# Side-chain swaps in a minibinder against a cyclic nucleotide-binding domain

A phenylalanine juts from a helix of the target, a bacterial cyclic nucleotide-binding domain-containing protein, amid leucine, alanine and methionine side chains. The binding site runs from this nonpolar surface across neighbouring strands and loops, and the design set against it is an 84-residue minibinder. Every structure and outcome here is computed, so "better" and "worse" describe predictions and not measured affinities.

Target sequence: MLANHDTDLASRLRDIGLFGGLPDEVLRMLAGSLEVQDLEPGHVIFREGESGRDMFVLLDGEIEVLKRSKRNLEARVAVLGPNDWFGEMSILDVMPRSATVQAISPSRVLRISAHDLDTLYRRDLKAYSLLVLNIAREMSRRLRVADGLLADFVANMLDEYMRPRMPPRRA

Starting design: GYYDQYYDRFGNRISRDEYRYRARRTRRVIEFRVNEPVDPDSEESKLLLRFDLLAFASFAAINDKGGGGDENDVVFKVRFPRRR

In silico complex, binder last:
Amino acid sequence: MLANHDTDLASRLRDIGLFGGLPDEVLRMLAGSLEVQDLEPGHVIFREGESGRDMFVLLDGEIEVLKRSKRNLEARVAVLGPNDWFGEMSILDVMPRSATVQAISPSRVLRISAHDLDTLYRRDLKAYSLLVLNIAREMSRRLRVADGLLADFVANMLDEYMRPRMPPRRA
Amino acid sequence: GYYDQYYDRFGNRISRDEYRYRARRTRRVIEFRVNEPVDPDSEESKLLLRFDLLAFASFAAINDKGGGGDENDVVFKVRFPRRR
Repeated sequence: MLANHDTDLASRLRDIGLFGGLPDEVLRMLAGSLEVQDLEPGHVIFREGESGRDMFVLLDGEIEVLKRSKRNLEARVAVLGPNDWFGEMSILDVMPRSATVQAISPSRVLRISAHDLDTLYRRDLKAYSLLVLNIAREMSRRLRVADGLLADFVANMLDEYMRPRMPPRRA
Repeated sequence: GYYDQYYDRFGNRISRDEYRYRARRTRRVIEFRVNEPVDPDSEESKLLLRFDLLAFASFAAINDKGGGGDENDVVFKVRFPRRR
């Protein structure tokens, strides 16, 4: 063995925005206690509508996010890469999974269960609070982007729909 | 068989070349397939499609970390089945 896996993982966690501001001691504890999973291409991590109380961080590989509309159309709405996290919404609002998440290449994920979060809360409330704040900051950024996209879309549709219509020209 | 159509963030149709240019400059590249043959240029289809595009754009925004490129841009590739 050329390297200590816990030490390598703790150093790796420093690059992840979810863990931003956490001291090295906390990162080492997380690296030693959190489960790492290796996933094959095509592996479904969870499906839209399932219950679940864990979230994940993508350490390596590619993950796709699939969402089904109420018109029963399915879209790939995101491709996640290293350092992205997912599944946190079901922890935050205790609702079913909002999307299907599936590996599209060989991937490695870090799993953070509700139990893992409770353990962090009990051991280091400041670190827990920073982790939750990092999630909240990202959700705030995403909400602002979504709000802007919605505003632009509606404005464009209203401009088209509210324009006076002219009779077609006859040739 | 099938064919592809491409759309910008406002739901306006764009060329394949314009799609490829923008797709390199945004993380919000959305792909989906329509289940049944439709005329994408009919008034009903255009309206329904625009609402589908809006719904998927909002889903993409809440799943995308952003960074790099034009954070406000979205492009779509929509696959339509051909009529027999």

Each variant makes a swap in the reference, meaning the best design so far, which at first is the starting design.

## N35->K

With N35->K, the binder is predicted to bind worse. In the reference, this loop asparagine hydrogen-bonds to the backbone of target N72. Lysine is probably too long to make the same bond, although the variant cannot be placed reliably enough to check. N35 stays.

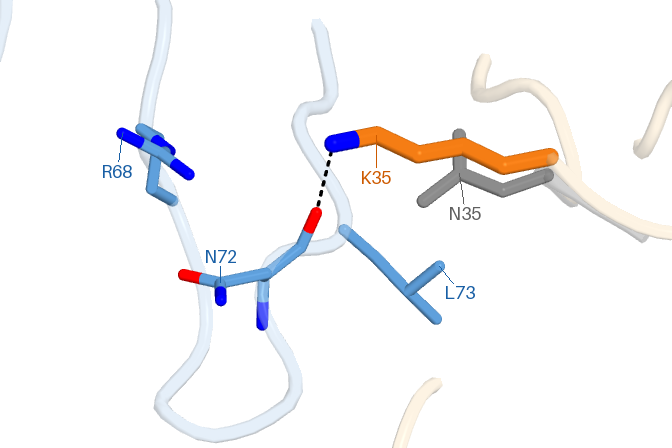
N35->K near target R68, N72 and L73, with the old side chain in gray, the new one in orange and target residues in blue. Dashes in these pictures mark polar contacts in a single prediction; the description keeps to bonds found in a majority of the models.

## G11->V

Computed binding goes down sharply with G11->V. The binder's loop glycine only grazes target F153, and the valine variant has no dependable placement. Glycine allows backbone angles that a branched residue resists, so the cost may lie in the shape of the loop. The swap is dropped.

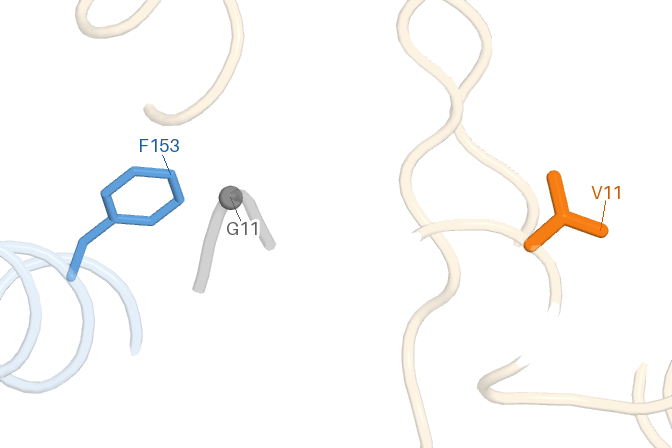
G11->V beside target F153, with the variant laid onto the earlier design's pose.

## S58->L

S58->L is predicted to strengthen binding. The serine, on the binder's second helix, has no consistent partner, whereas leucine reaches target A146. Nearby, binder F51 gains contact with target F153 as binder L53 loses it. Leucine plausibly fills a nonpolar gap that a short hydroxyl side chain leaves open. This variant becomes the reference.

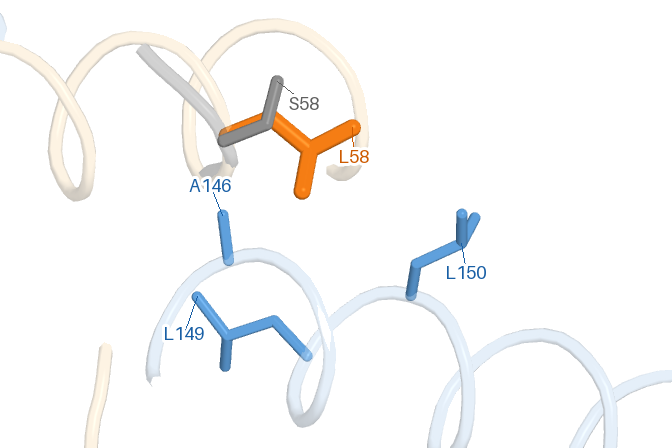
S58->L with target A146, L149 and L150.

## V29->W

Predicted affinity is about the same after V29->W. On the binder's second strand, valine only brushes target R76, while tryptophan lies against R76 and V79. However, binder R27 and R50 lose their salt bridges to target D84 and E160, and binder V74 leaves target L149. The gains and losses may cancel, and V29 is retained.

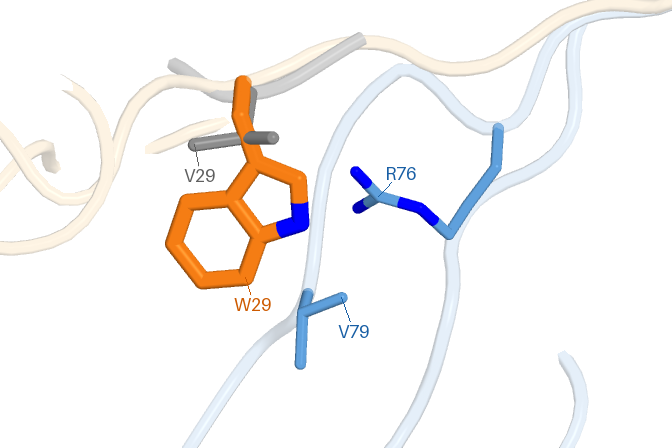
V29->W alongside target R76 and V79.

## R33->P

R33->P leaves computed binding essentially level. Either residue at this strand position makes only glancing contact with target L73 and E74, though with proline, binder I30 loses contact with target V77. The arginine side chain appears to add little, but proline offers no advantage and is not adopted.

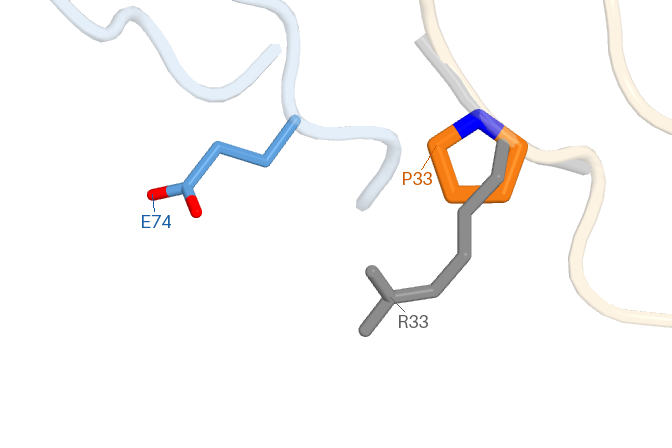
R33->P next to target E74.

## D52->G

The D52->G variant is predicted to bind far worse. From the second helix, the binder's aspartate rests against target R71 and L73 and forms a salt bridge with R71. Glycine removes both charge and packing surface, and may also loosen the helix. No trustworthy arrangement of the complex emerges, and D52 stays.

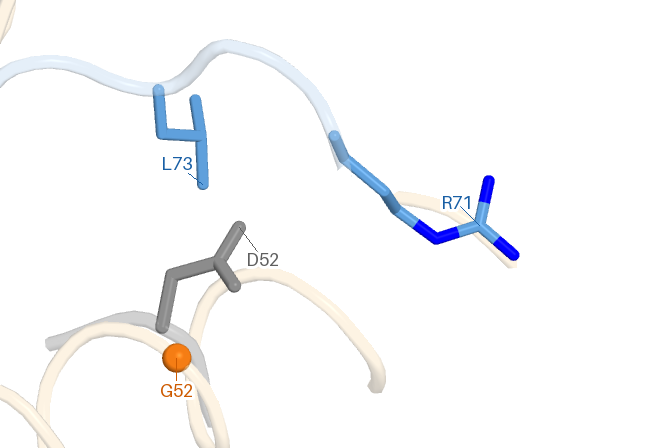
D52->G with target R71 and L73.

## R27->M

Predicted affinity decreases steeply with R27->M. The binder's loop arginine forms a salt bridge with target D84, which methionine, though long and flexible, cannot make. Loss of that charge pair is the likely cause, but the variant's position on the target is uncertain. The reference is unchanged.

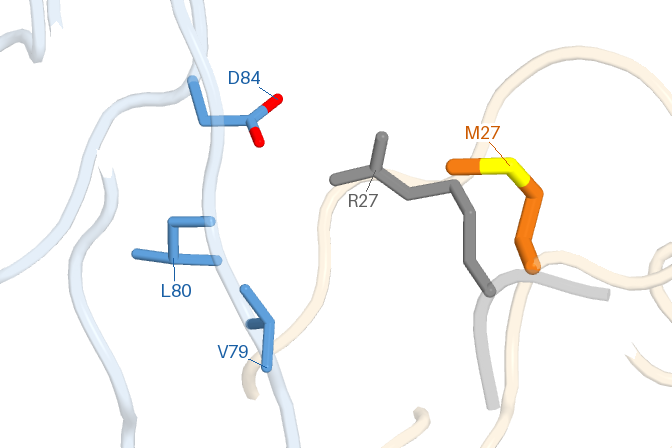
R27->M near target V79, L80 and D84.

## K65->D

K65->D makes little difference to predicted binding. The binder's loop lysine touches target D84, W85 and E138. Aspartate stays against D84 despite their like charges and has a backbone hydrogen bond to target R141. That bond may offset the repulsion, or the loop may simply be accommodating. The reference keeps K65.

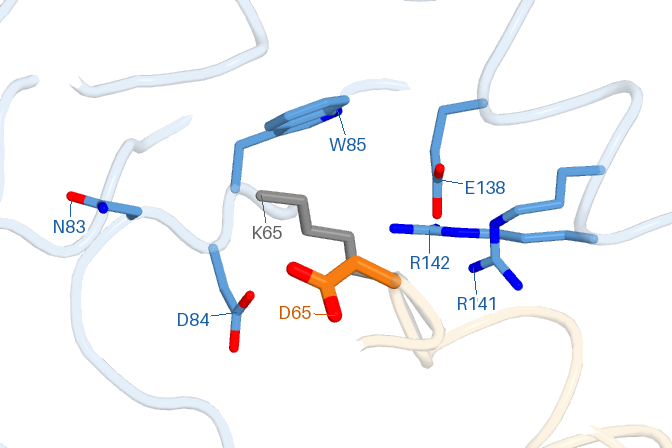
K65->D among target D84, W85, E138 and R141.

## D52->Q

D52->Q is predicted to weaken binding greatly and is discarded. The aspartate's contacts with target R71 and L73 give way to a complex that cannot be modelled with confidence. Unlike glycine, glutamine suits a helix and has a sizeable polar side chain, yet it fares similarly. Both lack a negative charge, which points to the salt bridge with R71 as the important feature.

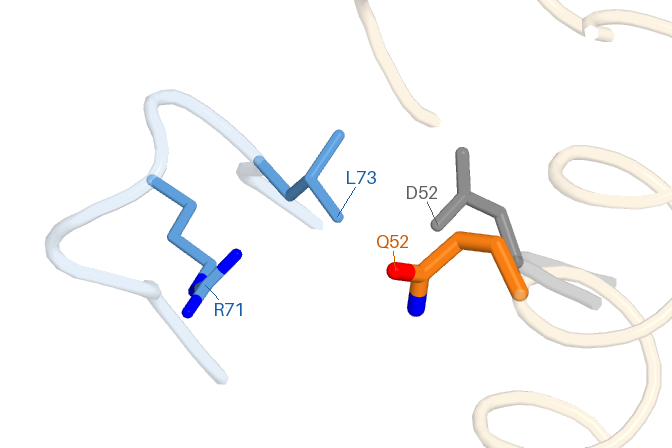
D52->Q beside target R71 and L73.

## A61->F

Computed binding goes down a long way with A61->F. On the second helix, alanine sits against target V145 and A146, while phenylalanine meets V145 and L149. Binder N63 and V74 lose their respective contacts with target V65 and L149, and binder D64 comes close to the like-charged target D84. The ring seems too large for this spot and probably displaces its surroundings. A61 remains.

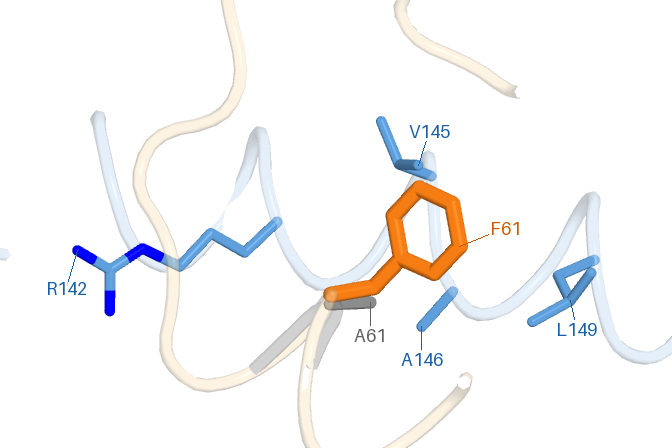
A61->F with target R142, V145, A146 and L149.

## R27->L

With R27->L, the design is predicted to bind much worse. Leucine cannot reproduce the arginine's salt bridge to target D84, and the variant finds no convincing placement. Branched leucine and unbranched methionine both fare badly, suggesting that nonpolar bulk cannot stand in for the charged group. R27 is kept.

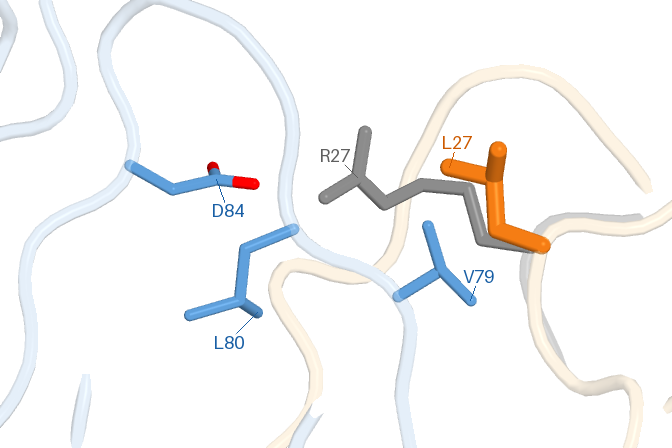
R27->L near target V79, L80 and D84.

## F56->Q

Predicted affinity decreases greatly after F56->Q. From the second helix, the binder's phenylalanine spreads over target S69, L73, A75 and V77, a mostly nonpolar strand surface. A flexible polar amide is presumably a poor substitute for the broad ring, though the variant's model is too uncertain to show its contacts. F56 stays.

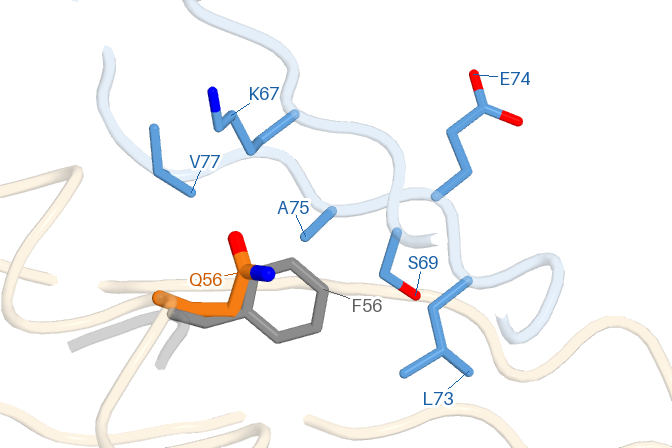
F56->Q with target S69, L73, A75 and V77.

## L48->E

Computed binding holds roughly steady with L48->E. Leucine, on the second helix, only skims target R71 in the reference, and glutamate forms a salt bridge with it. That arginine already pairs with binder D52, so another acid may earn little beyond the cost of shedding its water. The swap is not carried forward.

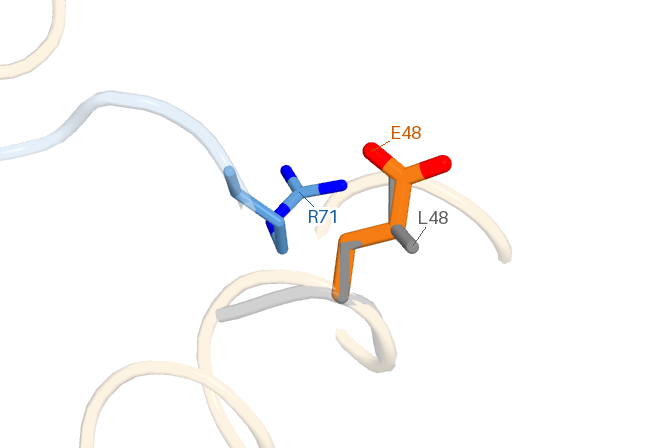
L48->E beside target R71.

## F32->V

The F32->V variant is predicted to bind better and becomes the reference. On the second strand, phenylalanine contacts target L73 and A75, while valine in this model retains only L73. The neighbouring binder R33, however, gains a backbone-to-backbone hydrogen bond with target E74. Binder F10 also reaches target F153, and binder F56 reaches target K67, although binder L54 and N63 lose target L150 and V65. Valine favors strand geometry, and its smaller size may let the binder and target strands pair more closely.

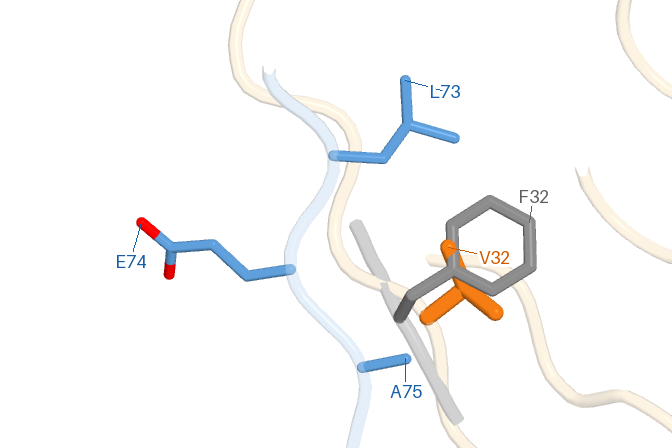
F32->V alongside target L73, E74 and A75.

## A57->Y

A57->Y is predicted to weaken binding. Alanine, on the second helix, scarcely reaches target L149. Tyrosine presses against it, but binder V74 loses its own contact with L149, and binder A61 loses target V145. The larger side chain appears to disturb more packing than it supplies, and A57 is retained.

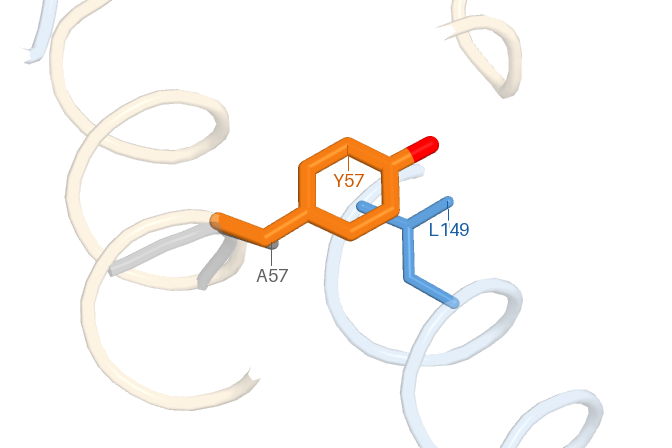
A57->Y next to target L149.

## D64->F

Computed binding goes up with D64->F. The binder's loop aspartate touches target A78 and makes a backbone hydrogen bond to target R142, but lies near the negative charge of target D84. Phenylalanine settles against target V65, A78 and L80. Binder I62 gains contact with target A146, a backbone hydrogen bond to R142 passes from binder I62 to N63, and binder A61 loses target V145. Relief of repulsion and burial of a nonpolar patch may both contribute. This variant is the new reference.

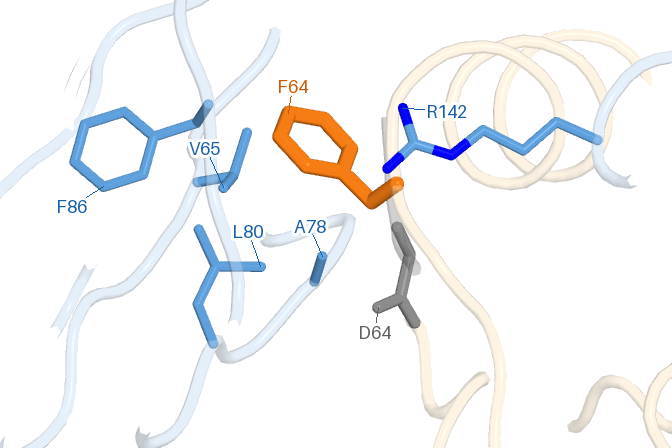
D64->F among target V65, A78, L80, F86 and R142.

## E43->D

Predicted affinity hardly moves with E43->D. Neither acid, early in the second helix, makes lasting contact with the target. Shortening the side chain while keeping its charge presumably leaves the interface as it is, and E43 stays.

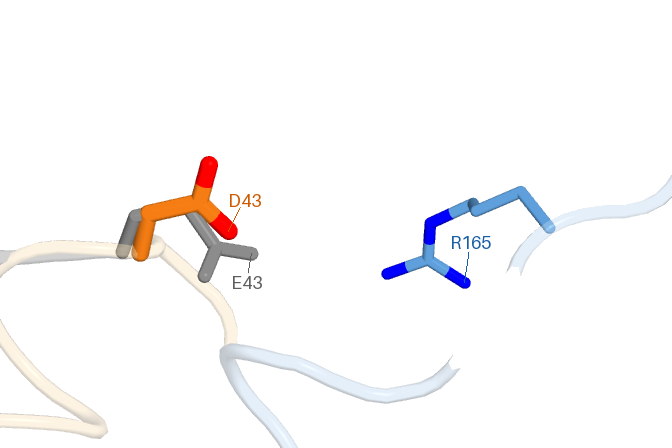
E43->D shown with target R165.

## F10->N

The F10->N variant is predicted to bind about as well as the reference. The binder's loop phenylalanine contacts target D152, F153 and N156, whereas asparagine keeps only N156. The ring's additional contacts seem to be worth little, in contrast to those of binder F56. The swap is not adopted.

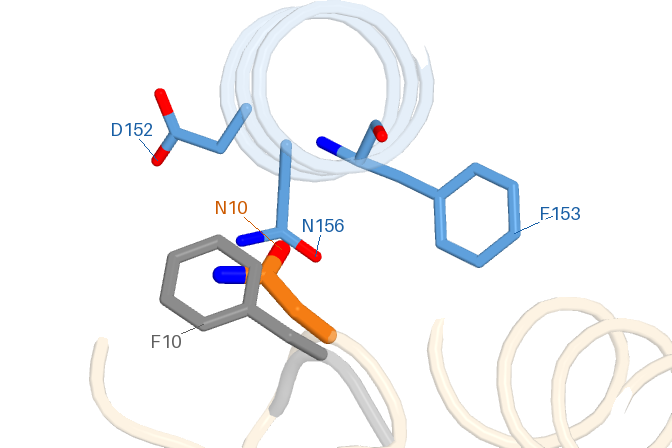
F10->N near target D152, F153 and N156.

## F32->V/S58->L/D64->F

The best design overall carries F32->V/S58->L/D64->F. It is predicted to bind far better than the starting design, and its interface is modelled with confidence.

Final design: GYYDQYYDRFGNRISRDEYRYRARRTRRVIEVRVNEPVDPDSEESKLLLRFDLLAFALFAAINFKGGGGDENDVVFKVRFPRRR

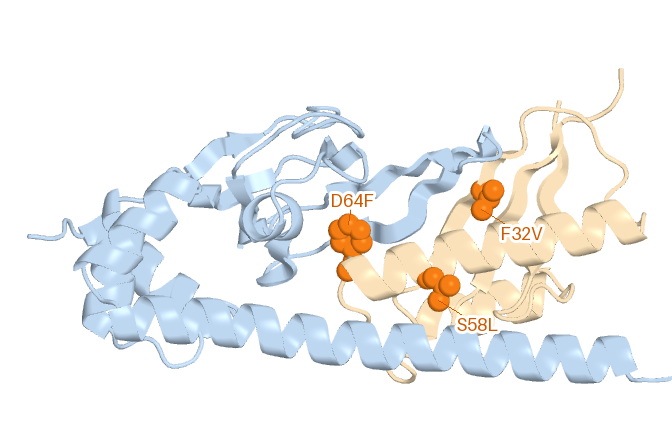
The whole final complex, with the target in pale blue, the binder in pale orange and the side chains of F32->V/S58->L/D64->F as orange spheres.

## What this target wants from a binder

The predictions favor nonpolar side chains sized to each part of the site. On the target's strands, aromatic rings do well: binder F56 covers the surface around target L73, A75 and V77, and binder F64 covers target V65, A78 and L80. On the target's helix, binder L58 meets A146 and L150, while binder F51 and L54 lie against F153. Binder positions 57 and 61 fare better as alanine than with the aromatic residues tried there.

Around this core, the models favor an arginine at binder position 27 for target D84, an aspartate at 52 for target R71, and an asparagine at 35 for the backbone of target N72. They also prefer a compact valine at binder position 32, between the residues whose backbones pair with target R76 and E74.

The changes to avoid, on these predictions, are neutralizing binder R27 or D52, replacing the F56 ring with a polar group, crowding positions 57 and 61, and putting valine in place of G11 or lysine in place of N35. The swaps tried at binder positions 10, 29, 33, 43, 48 and 65 are tolerated without benefit, even where they add a contact. A new contact is therefore best judged together with what it displaces elsewhere in the interface.